Q: The target is translation initiation factor 1A from the TACK group, with the sequence: MPKRKRIEEPESEDVPLPNDEEGTMLGVIQQFLGYDRARVLCADGKIRLCRIPGKYKKRMWMRVGDVVLVAPWEFQKDSRADILFRYKGSDLQKLEKEGYLDKLKKLLEVE
The starting nanobody is: DVQLQASGGGSVQAGGSLRLSCVASQNVSNFFLVGWYRQVPGSQRERVALILGGLPDYAGSVEGRFTISRDNAKNSIYLQMNNLKPEDSAVYYCRAAYISVYWGQGTQVTVSS

Modelled complex:
């Protein structure tokens, strides 16, 4: 079901939130490491090599500094994750209003 | 090696405005964090404003008065400071982060009563 509006940010039906029980968390993209990978500073303070979803060419414009949702892999949990979602616009403002950005801000405050 | 050049400081009376600029030696869009910090001698450097995921974030003491922005075409980071108060007097540093943290050399802002 194609969306007809592309004038503004892509419409997101649900804004996914980080969920400790699902093992998901927020991160910020530090660097792209090729076509399908990015280094992400994650909310738990760990830097992970993250896989970019295969549909990124049509749906996701990712840039250094974007806030993303990641899911660490079951193996190599501390060093690898999948990027599940990129937050922008009103979605990101909602995260801030609800306090989800606080951990990332602390990691970036000094140093 | 990244170099950040801050400018635009000066002396101004309370209620006045200043615009700080910071020019980077490489493309500013490569940084995952850009921001402005300030320091009064004898104190720790404190956050004034930063941009995270395209969203500006401000210290409570400056919210509503200061505006951070980034201009990728001019490779610059700005801080518009309005309604300045004497307690805003400090050396202001721009900051950028990539793999390492980079700081500008600072620009003095002095606000007199």
């Amino acid at each position: 079901m194609p969306k007809r509006k592309r004038i503004e940010e892509p419409e997101s039906e649900d804004v996914p939130l980080p969920n400790d029980e699902e093992g998901t968390m927020l991160g910020v993209i530090q660097q792209f490491l090729g076509y399908d990978r990015a280094r992400v500073l994650c909310a738990d303070g760990k830097i992970r090599l993250c896989r970019i979803p295969g549909k990124y060419k049509k749906r996701m414009w990712m840039r250094v500094g974007d806030v993303v949702l990641v899911a660490p892999w079951e193996f190599q949990k501390d060093s690898r994750a999948d990027i599940l979602f990129r937050y922008k616009g009103s979605d990101l403002q909602k995260l801030e209003k609800e306090g989800y950005l606080d951990k990332l801000k602390k990691l970036l405050e000094v140093e | 090696d990244v170099q950040l050049q801050a400018s635009g400081g000066g002396s101004v009376q309370a209620g006045g405005s200043l615009r700080l600029s910071c020019v980077a030696s490489q493309n500013v869009s490569n940084f995952f964090l850009v921001g402005w910090y300030r320091q009064v001698p004898g104190s720790q450097r404190e956050r004034v404003a930063l941009i995270l995921g395209g969203l500006p974030d401000y210290a409570g003491s400056v919210e509503g008065r200061f505006t951070i922005s980034r201009d990728n075409a001019k490779n610059s980071i700005y801080l518009q400071m309005n309604n300045l108060k004497p307690e805003d007097s400090a050396v202001y540093y721009c900051r950028a982060a990539y793999i390492s943290v980079y700081w500008g050399q600072g620009t003095q802002v002095t606000v007199s009563s």

A: All structures and binding outcomes here come from computation, and none is an experimental measurement.

Q: Numbering each chain sequentially, what comes of p.Leu55Tyr with p.Asp57Ser, both in the binder's CDR2?

A: Predicted binding is reduced, so the starting design remains the parent. Its Leu55 rests against target Leu92 and Glu96, while Asp57 forms a salt bridge with target Lys105, despite the like charge of nearby Glu96. Serine cannot supply that charge, but the mutant has no reliable pose, and either edit could be responsible.

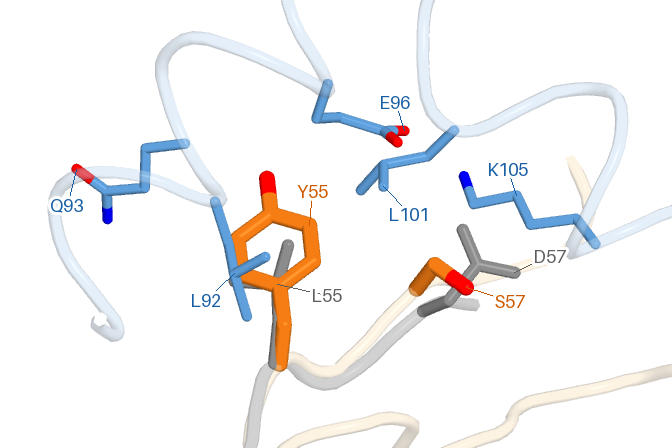
The p.Leu55Tyr and p.Asp57Ser edits near target Leu92, Glu96 and Lys105, with old side chains gray, new ones orange and target residues blue. Only one of the repeated predictions is pictured each time, with dashes for its possible hydrogen bonds; some don't hold up in repeat predictions, and the text doesn't count them.

Q: What about p.Leu33Tyr in CDR1 with p.Tyr98Leu in CDR3?

A: This mutant is predicted to bind more weakly, and its placement is uncertain. Binder Leu33 lies against target Leu108, whereas Tyr98 only grazes target Gln30 and Gln31. A bulky tyrosine may crowd Leu108, though the edits are not tested separately.

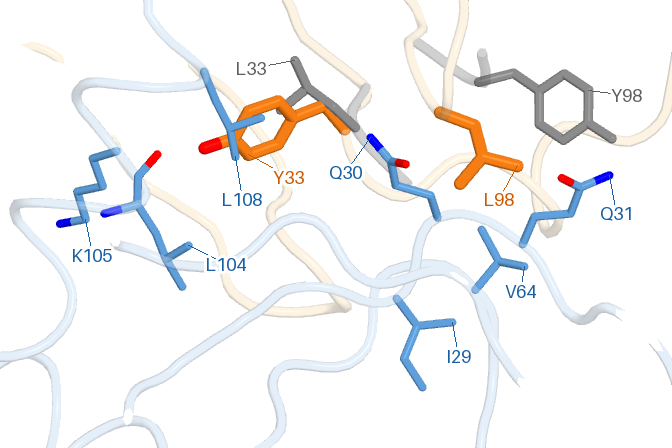
The p.Leu33Tyr and p.Tyr98Leu edits overlaid on the parent's pose, near target Gln30, Gln31 and Leu108.

Q: And p.Leu55Arg with p.Val101Ile in CDR3?

A: The modelled interface deteriorates. Binder Val101 has no lasting contact, so suspicion falls on replacing the leucine beside target Leu92. Arginine might in principle pair with target Glu96, but no dependable pose emerges to support that.

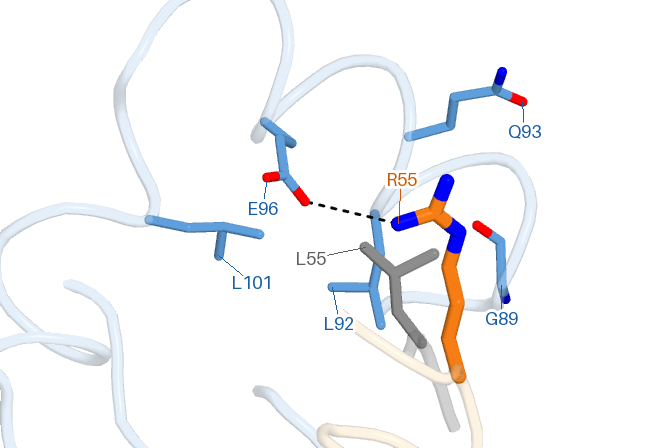
The p.Leu55Arg edit near target Leu92, Gln93 and Glu96.

Q: How does the CDR2 pair p.Leu52Ile and p.Asp57Glu fare?

A: Predicted binding is reduced, with no trustworthy pose. Binder Leu52 sits against target Val67 and Leu108, and isoleucine branches closer to the backbone. Glutamate keeps the charge that suits target Lys105 but reaches farther. Shape may therefore matter even when chemistry is conserved.

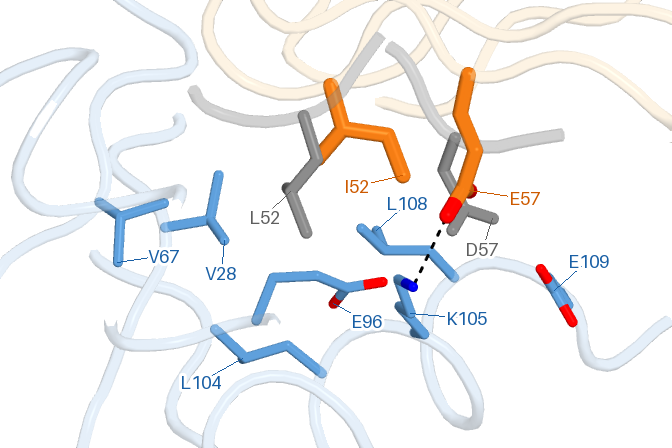
The p.Leu52Ile and p.Asp57Glu edits near target Val67, Glu96, Lys105 and Leu108.

Q: What follows from p.Asn30Pro in CDR1 with p.Asp57Gly?

A: Weaker binding is predicted, and the pose is unresolved. Binder Asn30 only brushes target Gln30 and Val64, while glycine at 57 gives up the salt bridge to target Lys105. Both edits also alter backbone flexibility, so the cause stays open.

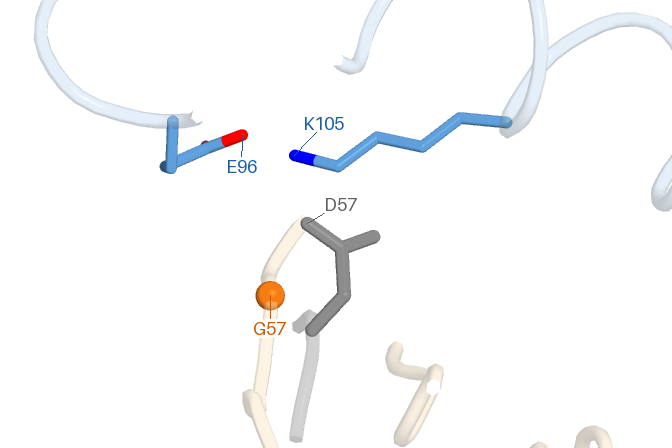
The p.Asp57Gly edit near target Glu96 and Lys105.

Q: What does p.Leu52Thr do alone?

A: It reduces predicted binding and leaves the placement in doubt. Threonine is shorter and more polar than leucine, so it probably covers the hydrophobic target residues Val67 and Leu108 less well.

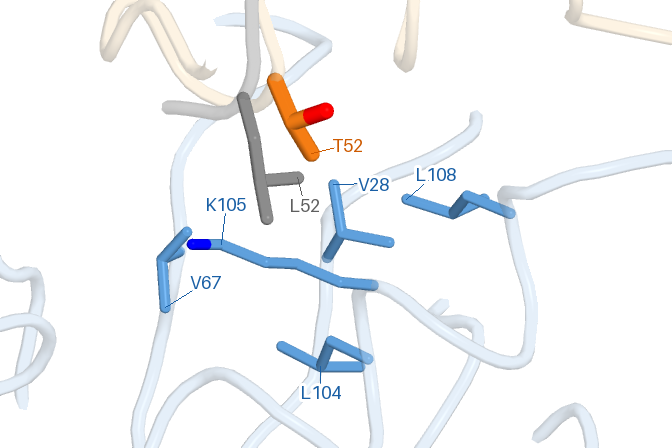
The p.Leu52Thr edit overlaid on the parent's pose, near target Val28, Val67 and Leu108.

Q: And p.Phe31Tyr with p.Phe32Asp, in CDR1?

A: The mutant is predicted to bind more weakly, without a convincing pose. Binder Phe31 hardly reaches target Val64, but Phe32 lies against target Val28, Gln30 and Leu108. Putting a charge on that largely nonpolar patch is the likelier problem.

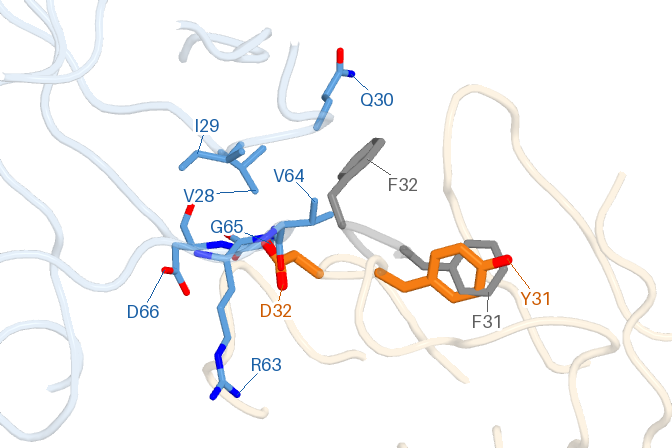
The p.Phe31Tyr and p.Phe32Asp edits overlaid on the parent's pose, near target Val28, Gln30 and Val64.

Q: What happens with p.Phe32Tyr and, in CDR3, p.Ile99Leu?

A: Predicted binding is improved, and this mutant becomes the parent. Binder Tyr32 keeps the ring's contacts with target Val28, Gln30 and Leu108 and adds a hydrogen bond to Gln30. Leu99 lightly touches target Gln31 as well as Arg39, which isoleucine already grazes. The hydrogen bond is a plausible contributor, but the gain belongs to the pair.

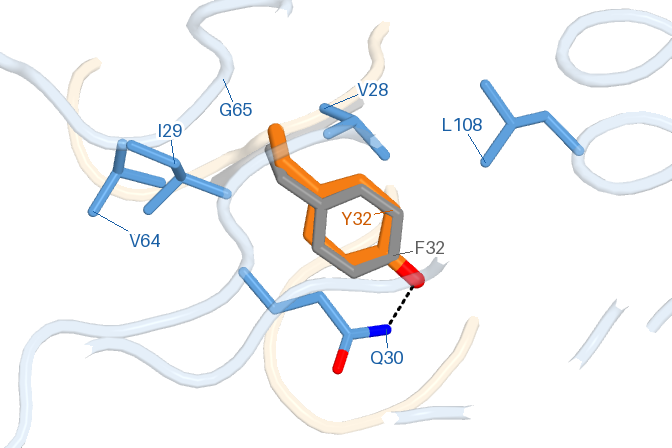
The p.Phe32Tyr edit near target Val28, Gln30 and Leu108.

Q: What is the effect of p.Leu52Pro on this parent?

A: The modelled interface deteriorates sharply, and no reliable pose remains. Binder Leu52 here meets target Val28, Val67 and Leu108. Proline lacks its reach and constrains the backbone, which may distort CDR2.

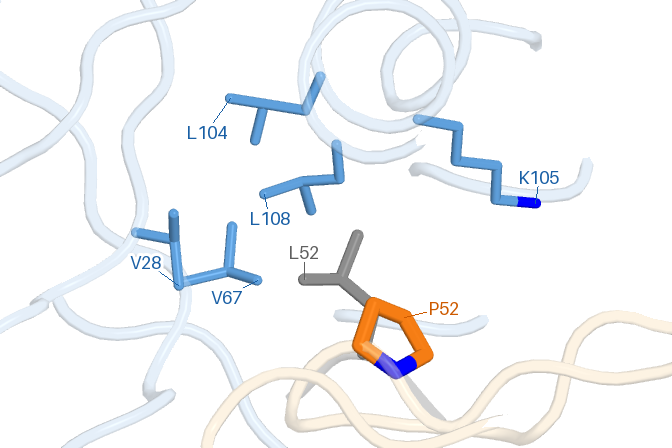
The p.Leu52Pro edit overlaid on the parent's pose, near target Val28, Val67 and Leu108.

Q: How about p.Arg95Met with p.Tyr98Ala, both in CDR3?

A: The mutant is predicted to bind more tightly, and both edits are carried forward. Binder Arg95 hydrogen-bonds to the backbone of target Leu108 and touches Glu111, whereas Met95 has no persistent contact. Neither does position 98, before or after. The contacts do not explain this gain.

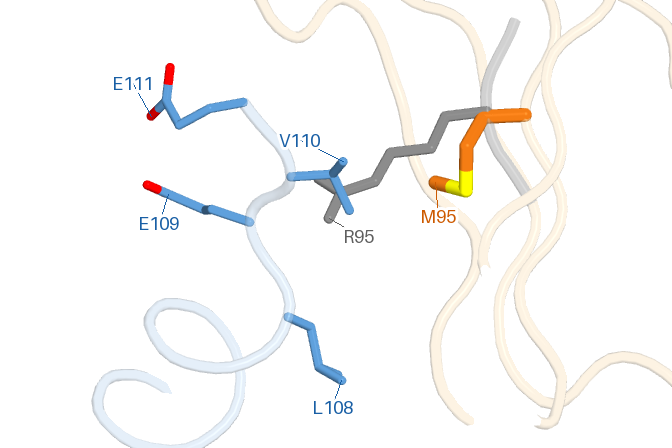
The p.Arg95Met edit near target Leu108, Val110 and Glu111.

Q: And p.Tyr32Ser with p.Leu55Phe?

A: Predicted binding is greatly reduced. Binder Ser32 hydrogen-bonds to target Gln30 and the Ile29 backbone and still touches Leu108, but loses Val28. Phe55 adds target Gln93 to Leu92 and Glu96. Elsewhere, binder Leu99 gains target Gln30 and Ile47, while Leu52 loses Leu108. The new contacts seem a poor exchange for the lost hydrophobic ones, though neither edit is isolated.

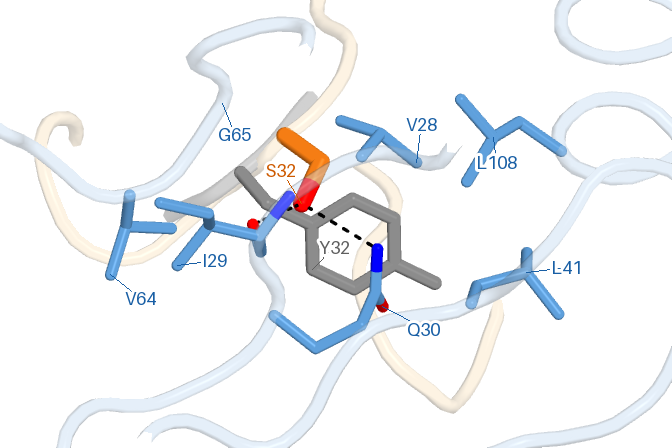
The p.Tyr32Ser edit near target Val28, Ile29, Gln30 and Leu108.

Q: What does p.Gly53Lys do in CDR2?

A: Much weaker binding is predicted, with no settled pose. Binder Gly53 makes a backbone-to-backbone hydrogen bond with target Gly65. Such a close approach may leave no room for a side chain, or need a backbone shape that favors glycine.

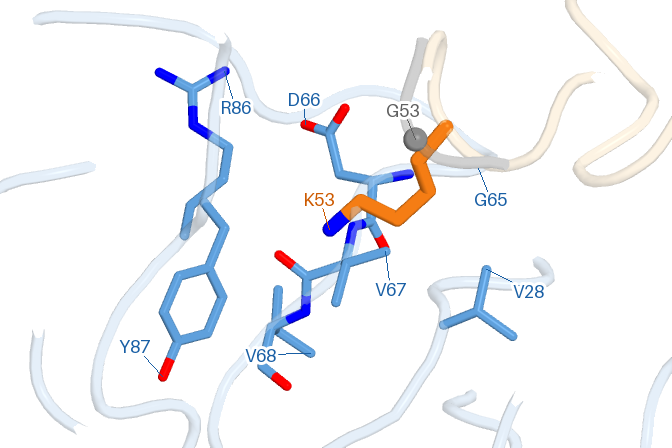
The p.Gly53Lys edit overlaid on the parent's pose, near target Gly65, Asp66 and Val67.

Q: What about p.Phe31Tyr with p.Tyr32Gln?

A: The modelled interface deteriorates badly, and the placement is uncertain. Binder Phe31 is marginal, skimming target Val64. Glutamine at 32 can form hydrogen bonds but offers no ring to target Val28 and Leu108, which probably matters more.

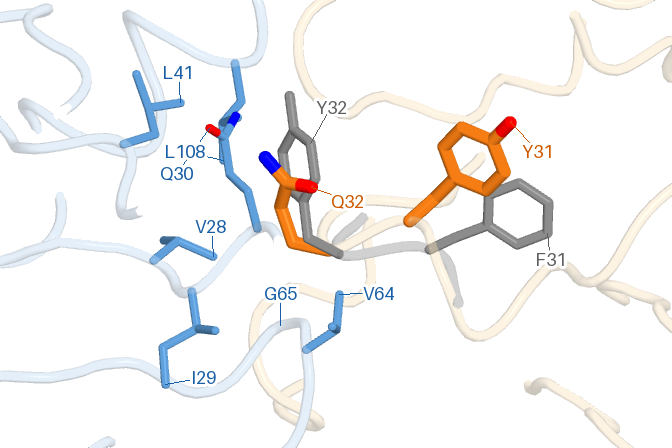
The p.Phe31Tyr and p.Tyr32Gln edits near target Val28, Gln30, Val64 and Leu108.

Q: How does p.Leu33Ala fare?

A: Predicted binding is greatly improved, making this mutant the parent. Alanine only grazes target Leu108, and binder Leu52 loses its contacts with Val67 and Leu108, but the framework now engages. Binder Tyr37 hydrogen-bonds to the backbone of target Leu108, binder Arg47 does so to the backbone of target Lys105, and binder Arg45 lies against target Val110. The smaller side chain apparently lets the end of the target's helix and its tail settle against the framework.

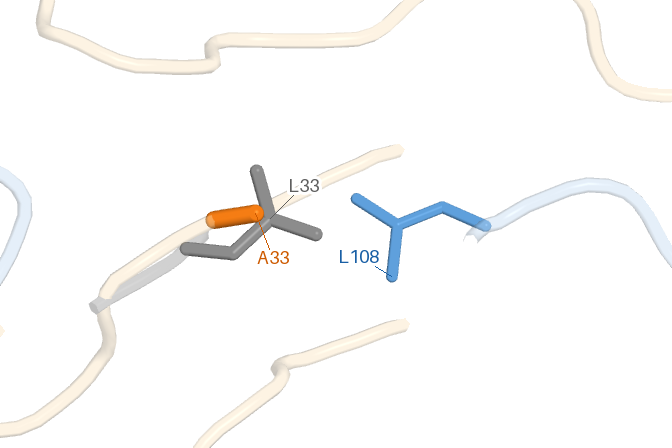
The p.Leu33Ala edit beside target Leu108.

Q: And p.Ala33Val from there?

A: It is predicted to bind more weakly, so alanine stays. Valine restores firm contact with target Leu108, binder Tyr32 hydrogen-bonds to Gln30, and Leu52 regains Val67. However, Tyr32 loses Leu108, and binder Arg45 and Arg47 no longer rest against target Val110 and Lys105, respectively. This fits the idea that bulk at 33 holds the target away from the framework.

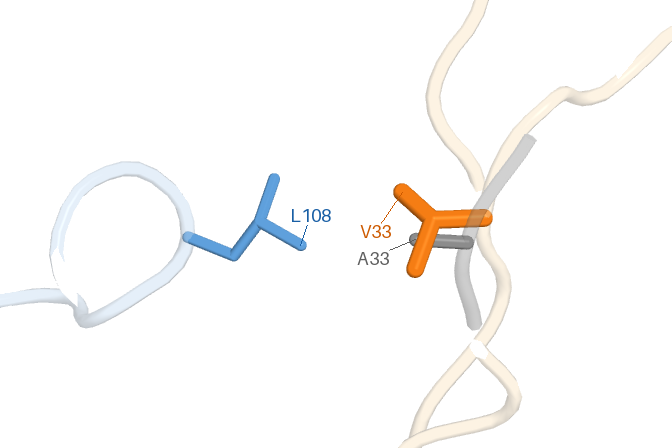
The p.Ala33Val edit beside target Leu108.

Q: What comes of p.Tyr32Lys?

A: Predicted binding falls steeply. Lysine touches the same target residues as tyrosine, now Val28, Gln30, Leu41 and Leu108, and hydrogen-bonds to Gln30. Yet binder Tyr37 loses its hydrogen bond to Leu108, and both it and Arg45 lose target Val110. Binder Ala33 and Tyr37 pick up contacts with target Leu108 and Glu109, respectively, while Arg47 comes near the like charge of Lys105. A flexible, charged chain seems unable to hold the arrangement that the ring supports.

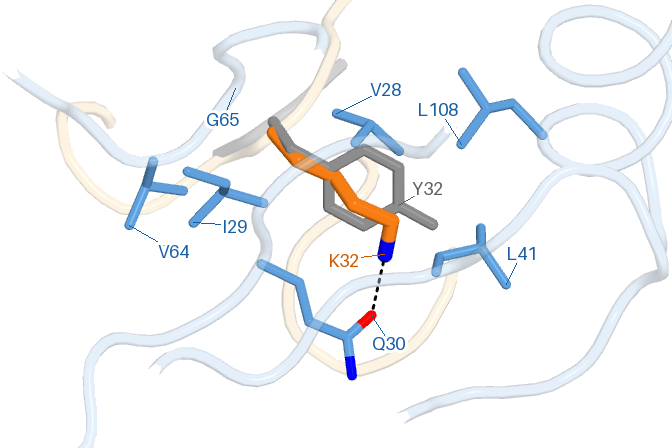
The p.Tyr32Lys edit near target Val28, Gln30, Leu41 and Leu108.

Q: What about p.Tyr32Trp with p.Leu52Pro?

A: The mutant is predicted to bind far more weakly. Tryptophan keeps all of tyrosine's target partners. Binder Leu52 lies against target Val28, Leu104 and Lys105 in this parent, but proline merely brushes Lys105 and Leu108, and binder Arg47 and Leu50 also stop pressing on Lys105. Proline alone is damaging in an earlier parent, so it may account for the loss, leaving tryptophan's effect unknown.

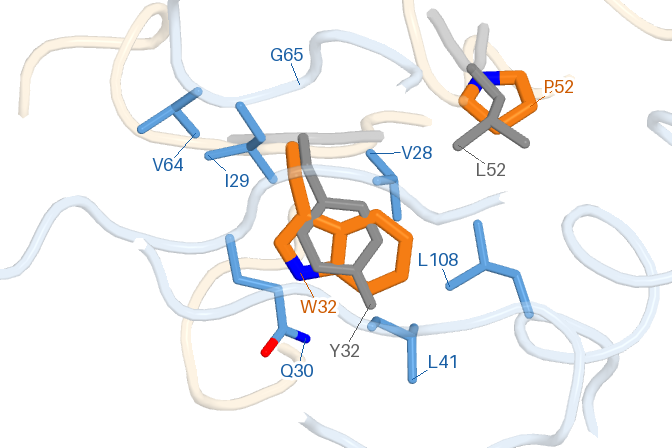
The p.Tyr32Trp and p.Leu52Pro edits near target Val28, Gln30, Leu41 and Leu108.

Q: And p.Ser29Asp in CDR1 with p.Leu99Val?

A: Predicted binding is essentially unchanged, and the parent is kept. Either residue at binder position 29 only skims target Val64. Val99 trades leucine's contact with target Gln31 for glancing ones with Gln31 and Arg39. Both positions appear peripheral.

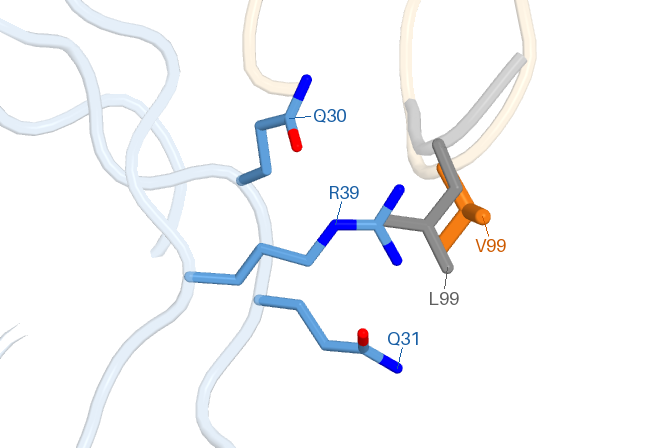
The p.Leu99Val edit near target Gln30, Gln31 and Arg39.

Q: What happens with p.Tyr32Val and p.Leu52Ile?

A: The modelled interface deteriorates markedly. Binder Val32 keeps target Val28 and Gln30 but misses Leu41 and Leu108, and Ile52 meets Leu108 instead of Val28, Leu104 and Lys105. The binder's Tyr37 hydrogen bond disappears, as do the Tyr37 and Arg45 contacts with target Val110. Tyr37 shifts to target Glu109, and binder Arg47 forms a salt bridge with it while nearing the like charge of Lys105. Hydrophobicity alone seems insufficient without the right shapes.

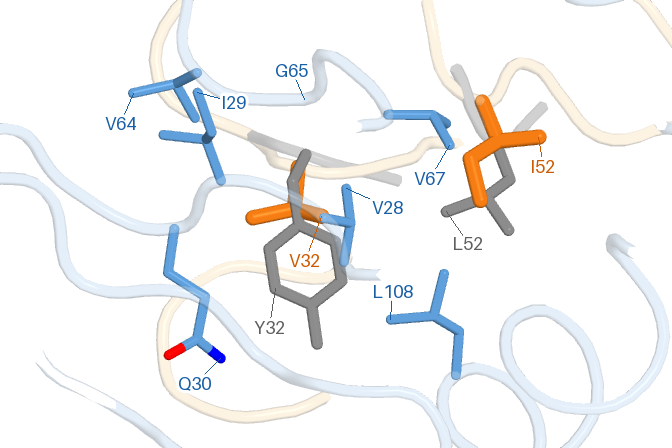
The p.Tyr32Val and p.Leu52Ile edits near target Val28, Gln30, Val67 and Leu108.

Q: Which design is best overall?

A: It is the parent carrying p.Phe32Tyr, p.Leu33Ala, p.Arg95Met, p.Tyr98Ala and p.Ile99Leu. It has a confidently modelled interface and is predicted to bind much more tightly than the start.
Its sequence is: DVQLQASGGGSVQAGGSLRLSCVASQNVSNFYAVGWYRQVPGSQRERVALILGGLPDYAGSVEGRFTISRDNAKNSIYLQMNNLKPEDSAVYYCMAAALSVYWGQGTQVTVSS

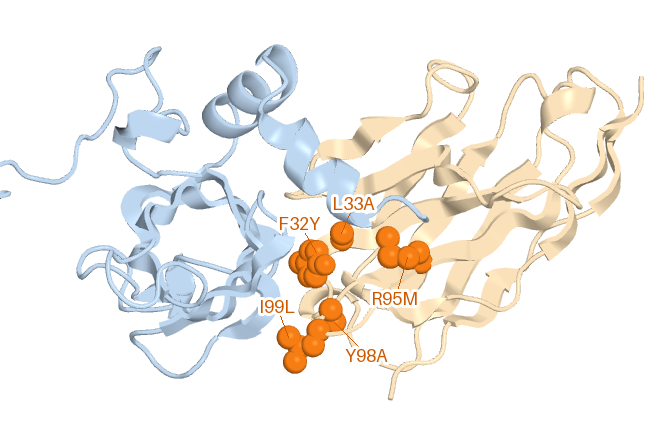
The whole final complex, with the target pale blue, the binder pale orange and side chains that differ from the start as orange spheres.

Q: What does this target want from a binder?

A: The predictions favor an aromatic ring at binder position 32, with tyrosine in the best design, covering target Val28, Gln30, Leu41 and Leu108. Beside it they favor a small alanine at 33, which appears to let framework Tyr37, Arg45, Arg47 and Trp103 engage the target from Lys105 to Val110.

In CDR2, they favor keeping Gly53 and the leucines: Leu50 against target Lys105 and Leu108, Leu52 against Val28, Leu104 and Lys105, and Leu55 against Leu92, Gln93 and Glu96. Binder Asp57 supplies the salt bridge to Lys105. The evidence for 55 and 57 comes only from paired edits, and Leu50 and the framework contacts are never varied. Binder Met95 and Ala98 are favored together for unclear reasons, while 29 and 99 appear to have some latitude.

The predictions weigh against small or charged residues at 32, bulk at 33, proline or threonine at 52, and lysine at 53. An added hydrogen bond or salt bridge is not enough when the surrounding hydrophobic fit is lost.